# Reading the interface between a minibinder and a PhzF family protein

The target is a PhzF family phenazine biosynthesis protein from Propionibacteriaceae.

Target sequence: MRPVDHVLRVFTDAEGRFGNFLGVFLDTAAWSDEFCQSRAADLGFSETVFVDDIRTGRIRIFTPTVKLGFAGHPTVGAAWLIDHLGHEVHTLECEVGTVYSVATQLGATVLADPAWSPPIDLTQVASPEVVDSYRPWEGSHEYVWAWIDEARGIVRARAFVDEVGIEEDEATGSAAILLAAHLNRALRIHQGVGSRIDVGPTHTSKVALSEDVKLDR

Starting binder sequence: MSKPLRFDPSDARQFRRFMRGFKRYEDAAEANGGTLTPEQVEKAELLAIAFVIRLIMVRDFQEARDR

Here is the predicted structure of the unmutated complex.
Amino acid sequence: MRPVDHVLRVFTDAEGRFGNFLGVFLDTAAWSDEFCQSRAADLGFSETVFVDDIRTGRIRIFTPTVKLGFAGHPTVGAAWLIDHLGHEVHTLECEVGTVYSVATQLGATVLADPAWSPPIDLTQVASPEVVDSYRPWEGSHEYVWAWIDEARGIVRARAFVDEVGIEEDEATGSAAILLAAHLNRALRIHQGVGSRIDVGPTHTSKVALSEDVKLDR
Amino acid sequence: MSKPLRFDPSDARQFRRFMRGFKRYEDAAEANGGTLTPEQVEKAELLAIAFVIRLIMVRDFQEARDR
Repeated sequence: MRPVDHVLRVFTDAEGRFGNFLGVFLDTAAWSDEFCQSRAADLGFSETVFVDDIRTGRIRIFTPTVKLGFAGHPTVGAAWLIDHLGHEVHTLECEVGTVYSVATQLGATVLADPAWSPPIDLTQVASPEVVDSYRPWEGSHEYVWAWIDEARGIVRARAFVDEVGIEEDEATGSAAILLAAHLNRALRIHQGVGSRIDVGPTHTSKVALSEDVKLDR
Repeated sequence: MSKPLRFDPSDARQFRRFMRGFKRYEDAAEANGGTLTPEQVEKAELLAIAFVIRLIMVRDFQEARDR
């Protein structure tokens, strides 16, 4: 059984802390969806990405239980890693289609369609302190947010999903995309314990999603 | 009041990569009668957004450390 090739942290702070883990397998073009799914389940990270062709950026994305057409932190992580490994690509090829990307030394920015995000309730509360004390209830499926500094576009957020009970997601790119589209402005989102997500509109209906990536091992 | 950015060799290398990227779109437009396709416009915009985000983040982190 071939071990995972890389593990990344995506949506970290400036010091590479927090964020979500991402498992990465390379050179997986010959792997069936069923085999990729079983490897993602074995790892147990929120998502795992399979780089089928590093030169073209062709990737497949899986949770432990299902294949995804797009997910924010796997595409950002894959874009960064491919560049870090010496391949200057400007697109990823996902099931949803082509995802434009820009990698830097510290992270990546991808162009995402808000229509790719699964629906989630965007719940504004009065302050970051209310976000921090927010108590989700059974059936919560919401992105709870408040301004830290509205003039600068700085937001405090927490994401609650009810897939197998109430689960808090440390950093949620799909929800950040929806919030930026809803507010129609650039945001810096501090989510979870210490994760950071930058998002902003473009001249089309698409949203730029950016964050720092760190190689964990 | 903004402070000067500290510009070390890795910042300079990253900056040159951005400039090389913008040069690609300049060259593409020249090769196509002064126009870019809609896809090229989206990519160029994304490059510009990424560039601005990196500058802002570097400045903000330096300011936080300098306090």

Every structure and outcome here is a computer prediction rather than a measurement.

## Along the binder's second helix

Q: Binder Glu42 forms a salt bridge with target Lys206 and rests against Tyr100, Leu111 and Thr204, while binder Ile53 grazes target Asp198 and Ser210. What does E42Q/I53L do?

A: It underperforms badly in silico, so the starting design remains the baseline. The variant cannot be placed reliably on the target. Losing the charge pair may matter, but so may the reshaped side chain at 53.

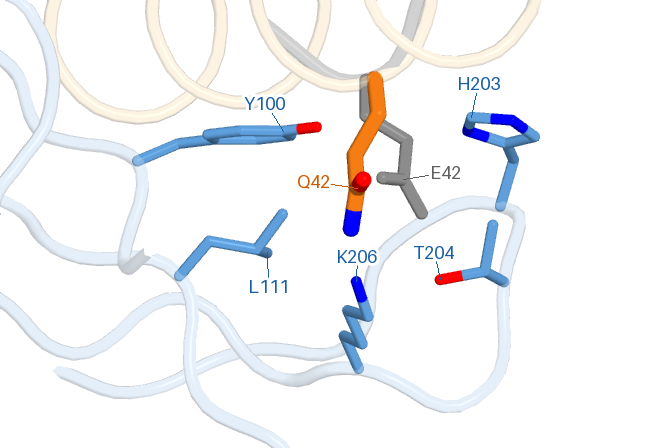
E42Q overlaid on the earlier pose, with the old side chain gray, the new one orange, and target Tyr100, Leu111, His203, Thr204 and Lys206 blue. Throughout, dashed lines are the polar contacts of just the one model drawn; some don't hold up in repeat predictions, and the text doesn't count them.

Q: Binder Ile56 only brushes target Arg188. How does I56S fare?

A: It outperforms the baseline in silico and replaces it. Ser56 hydrogen-bonds to Arg188, suggesting that a polar group suits this charged neighbor better than a hydrocarbon does. Binder Ile53 also settles against target Asp198, and binder Arg54 against target Leu106.

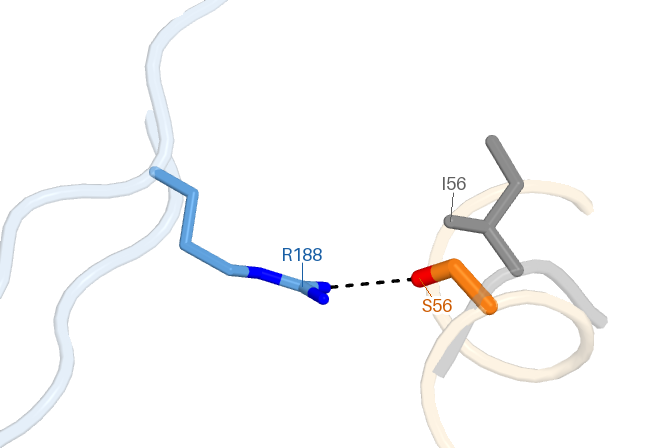
I56S beside target Arg188.

Q: Binder Ile53 now lies against target Asp198 and Ser210, both in strands. What happens with I53V?

A: The edit is predicted to be very damaging and is dropped. No dependable binding arrangement emerges. Valine is a carbon shorter and may fit less snugly, though that is only a guess.

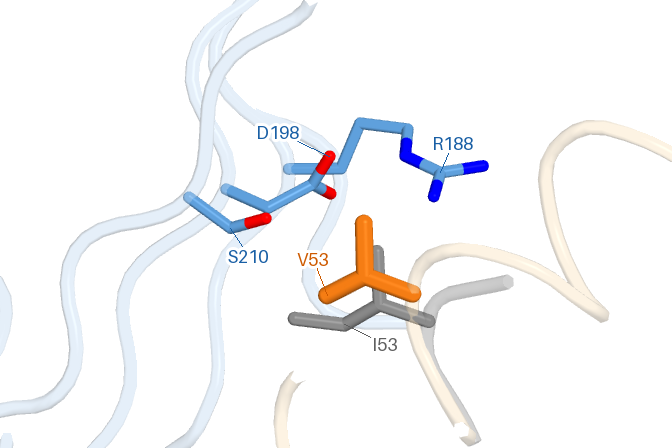
I53V on the earlier pose, near target Arg188, Asp198 and Ser210.

Q: Binder Lys43 leans on target Tyr100. What about reversing its charge with K43E?

A: This variant underperforms by a wide margin in silico, and its placement is uncertain. Glutamate may offer the ring less hydrocarbon surface, and may repel the binder's own Glu39 and Glu42. Lys43 stays.

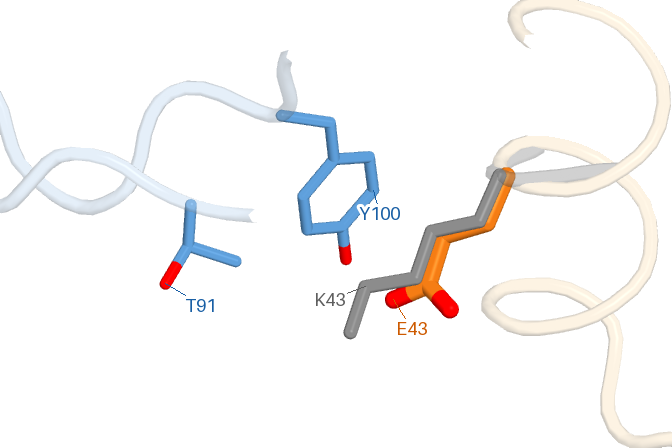
K43E superimposed on the earlier pose, with target Thr91 and Tyr100.

## The first helix and the center of the second

Q: Arg17, in the binder's first helix, makes a salt bridge with Asp83 in a target helix. What follows from R17V?

A: It is predicted to be severely damaging, leaving no trustworthy pose, so Arg17 is kept. Valine cannot pair with aspartate and sits poorly in helices, and either could contribute.

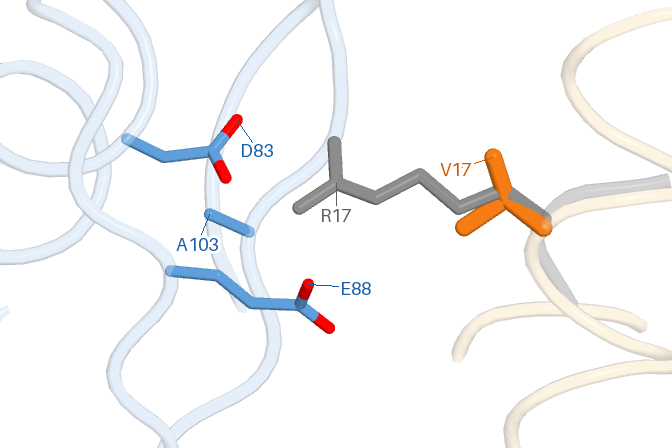
R17V on the earlier pose, facing target Asp83, Glu88 and Ala103.

Q: Binder Glu45 touches target Thr202 and hydrogen-bonds to the backbone and side chain of His203. Binder Leu46 nestles among target Tyr100 to Val102, Thr109 to Leu111, and Ala208. How does E45Q/L46A compare?

A: It underperforms heavily in silico and is discarded, with no convincing complex. Alanine probably leaves a gap over the strands, and glutamine changes the hydrogen bonding, but this variant cannot separate the effects.

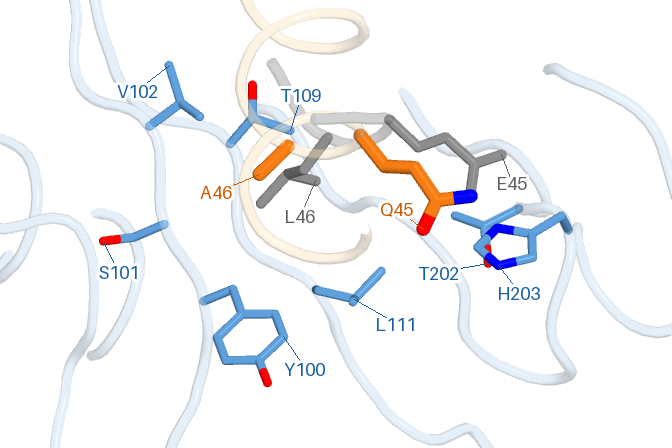
E45Q/L46A overlaid on the earlier pose, with target residues including Tyr100, Val102, Leu111 and His203.

Q: Binder Phe18, in the first helix, sits against target Thr104. What does F18Q bring?

A: The swap is predicted to be highly damaging, and the binder's position becomes unclear. A flexible polar amide probably cannot replace the broad ring against this strand. Phe18 remains.

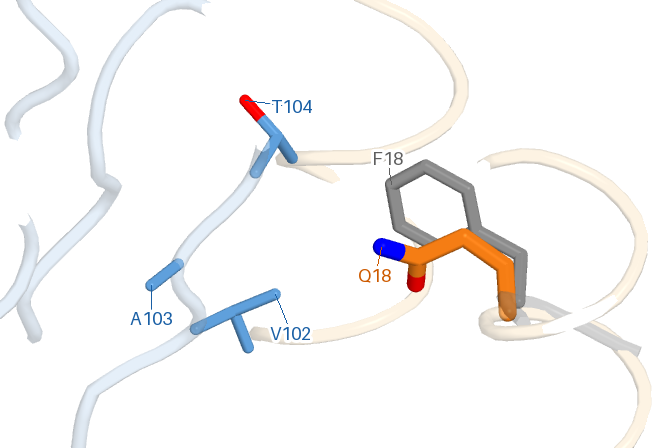
F18Q on the earlier pose, beside target Val102, Ala103 and Thr104.

Q: Binder Glu45 holds the target loop at Thr202 and His203. What if it changes alone, as E45S?

A: In silico, the variant greatly underperforms the baseline and is set aside. It has no reliable pose, perhaps because serine is too short to reach His203.

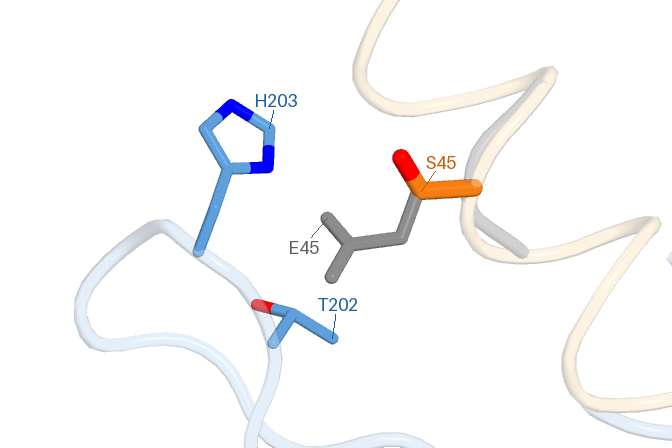
E45S superimposed on the earlier pose, by target Thr202 and His203.

Q: And E45L, which puts a nonpolar side chain at that same loop contact?

A: This too is predicted to be very damaging, with the docking unresolved. Leucine supplies bulk but no side-chain hydrogen bonds. Together with serine, it suggests that the loop needs both reach and polarity, so Glu45 stays.

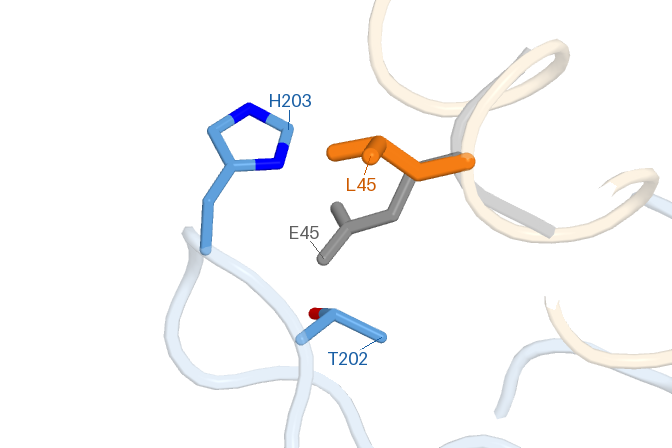
E45L on the earlier pose, by target Thr202 and His203.

Q: Binder Glu42 pairs with target Lys206, and binder Leu46 covers the strands around target Val102 and Leu111. Where does E42K/L46I land?

A: It underperforms sharply in silico, yields no credible placement and is dropped. Lysine could repel Lys206, while isoleucine branches nearer the backbone and may fit the strands poorly. Neither edit can be blamed individually.

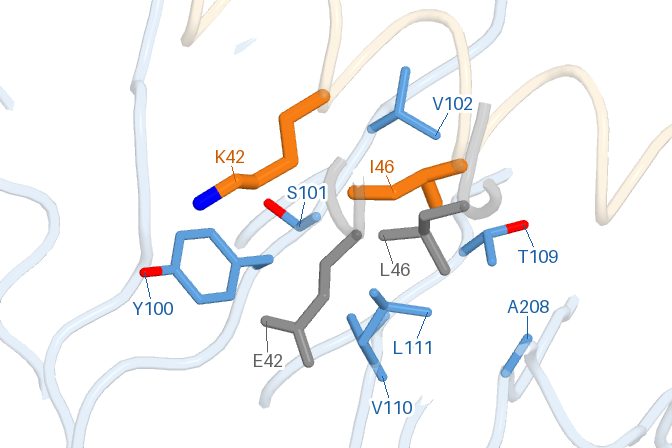
E42K/L46I with target residues including Tyr100, Val102, Leu111 and Ala208.

## Toward the ends of the second helix

Q: Binder Ile53 contacts target Asp198 and Ser210, and binder Phe61 contacts target Ala14. What comes of I53V/F61R?

A: The pair is predicted to be tolerated, and the baseline stands. Val53 keeps isoleucine's partners, while Arg61 skims target Ala14 and Leu106. Binder Glu42 gains a hydrogen bond to target Thr204, and binder Asp60 a salt bridge to target Arg196. Since I53V alone fares so poorly, Arg61 appears to compensate, though its own contacts do not explain how.

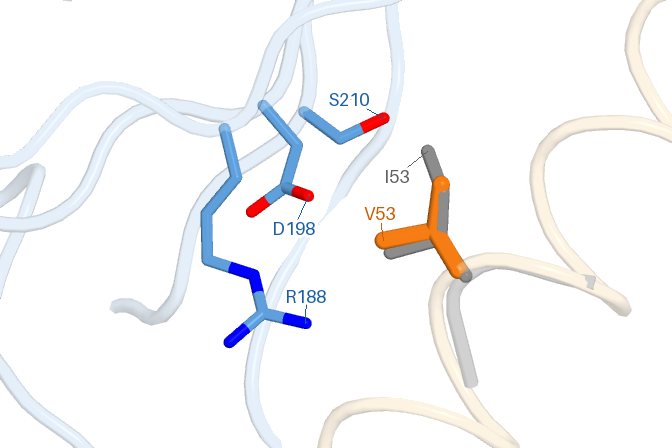
I53V near target Arg188, Asp198 and Ser210.

Q: Binder Pro38 has no lasting contact with the target, while binder Arg54 rests on target Leu106. What is the effect of P38E/R54L?

A: It roughly matches the baseline in silico and is not adopted. Neither new residue consistently reaches the target. Binder Gln14 also loses its packing against target Thr104, as does binder Glu42 against target Leu111, so those contacts seem dispensable here.

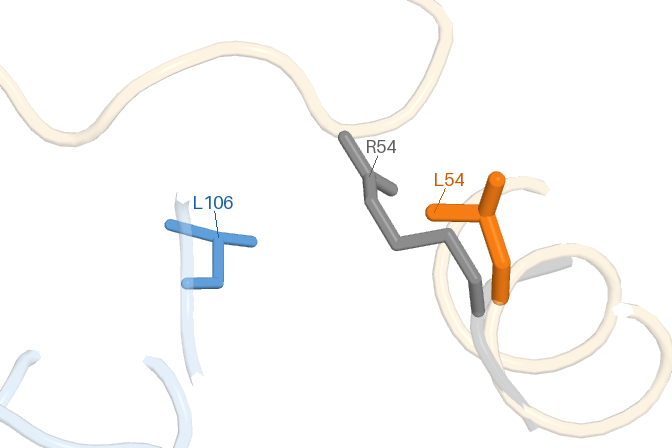
R54L beside target Leu106.

Q: Binder Ser56 hydrogen-bonds to target Arg188, and binder Phe61 touches target Ala14. How does S56D/F61R perform?

A: It is predicted to be advantageous and becomes the baseline. Asp56 forms salt bridges with target Arg188 and Arg196, and Arg61 maintains the Ala14 contact. Binder Arg24 and Asp60 gain salt bridges to target Glu88 and Arg196, respectively. Binder Ala50 meets target Thr109, while binder Arg54 loosens from target Leu106.

Attraction to the target's arginines plausibly outweighs repulsion between Asp56 and nearby target Asp198, but the gain belongs to the two edits together.

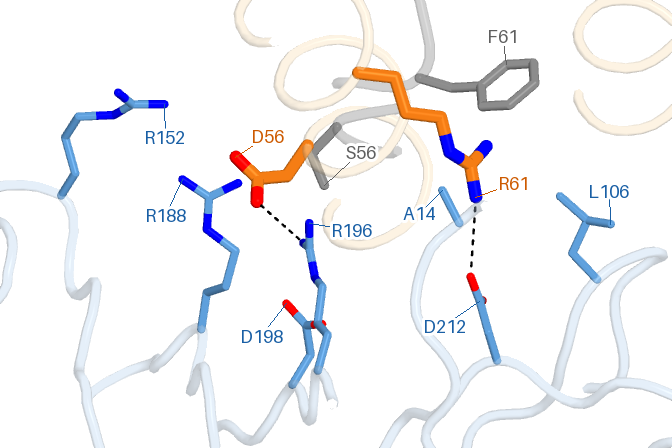
S56D/F61R with target residues including Ala14, Arg188, Arg196 and Asp198.

Q: Binder Glu63 makes glancing contact with target Arg152. Does E63D change anything?

A: The edit is predicted to be tolerated, with no clear gain, and is not carried forward. The shorter Asp63 makes no persistent target contact, which suggests that this position contributes little.

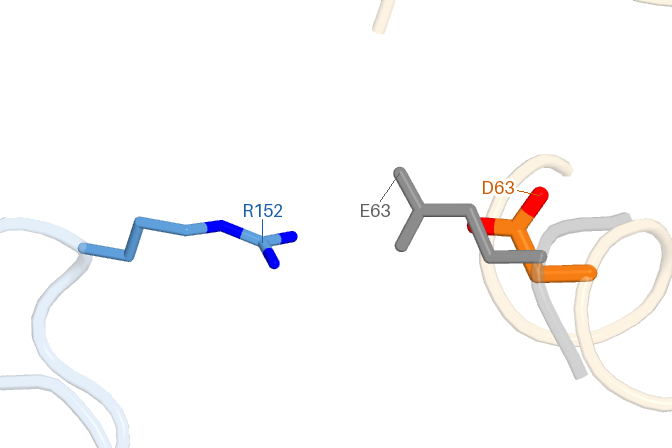
E63D near target Arg152.

## The target loops flanking the strands

Q: Binder Glu42 bridges to target Lys206 and lies against Tyr100, Leu111 and Thr204. What happens with E42H?

A: It underperforms markedly in silico, so Glu42 is retained. His42 still touches Tyr100 and Thr204 but loses Leu111 and the salt bridge, and binder Leu46 parts from target Ala208. Every variant lacking this acid fares poorly, so its charge probably matters.

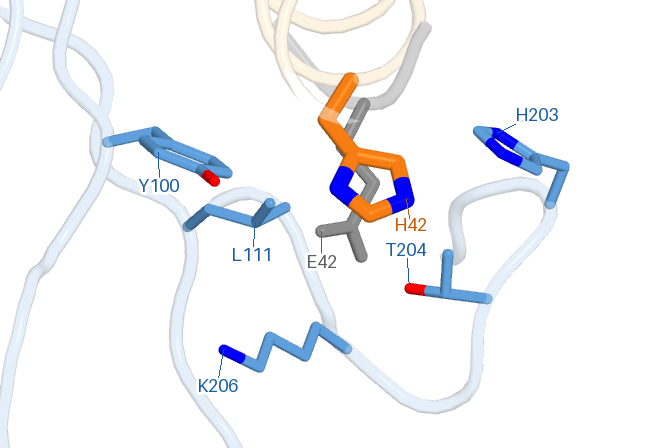
E42H among target Tyr100, Leu111, His203, Thr204 and Lys206.

Q: Binder Arg54 now only grazes target Leu106. What does R54W do?

A: It strongly outperforms the baseline in silico and is kept. Trp54 lies against target Thr104 and Leu106 and hydrogen-bonds to Gln105, probably because its indole combines a broad nonpolar face with a hydrogen-bond donor.

Target Gln105 also gains a hydrogen bond from binder Asp11 and contact with binder Gln14, while binder Met57 meets target Leu106. These gains apparently outweigh the lost links from binder Arg24, Leu46 and Arg61 to target Glu88, Ala208 and Ala14, respectively.

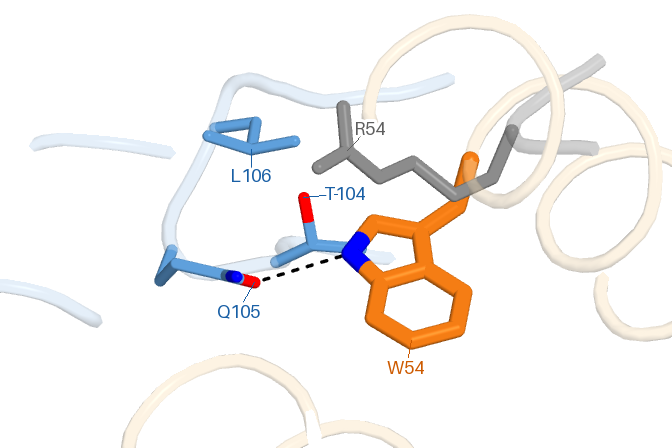
R54W with target Thr104, Gln105 and Leu106.

## The whole interface

The best design overall carries R54W/I56D/F61R relative to the start. It far outperforms that design in silico, and its interface is predicted with confidence.

Final binder sequence: MSKPLRFDPSDARQFRRFMRGFKRYEDAAEANGGTLTPEQVEKAELLAIAFVIWLDMVRDRQEARDR

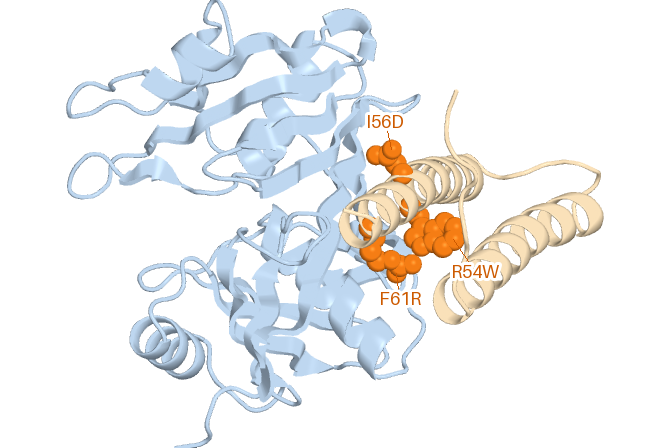
The final complex, with the target pale blue, the binder pale orange and side chains that differ from the start as orange spheres.

On the binder's second helix, the predictions favor a nonpolar center flanked by acids. Leu46 covers the target strands around Val102 and Leu111, although it is only ever edited alongside another residue. Toward one end, binder Glu42 supplies a negative charge for target Lys206, and binder Glu45 a long hydrogen-bonding side chain for target His203. Toward the other, binder Asp56 and Asp60 complement target Arg188 and Arg196.

The predictions also favor aromatic rings, binder Phe18 and Trp54, against the target stretch from Thr104 to Leu106. Long basic side chains suit binder positions 17 and 43, facing target Asp83 and Tyr100. Isoleucine is the safer choice at binder position 53, where valine is tolerated only alongside F61R. The changes to avoid, on this computed evidence, are removing the binder's charges at 17, 42 or 45, reversing the one at 43, and trading the ring at 18 for a polar amide.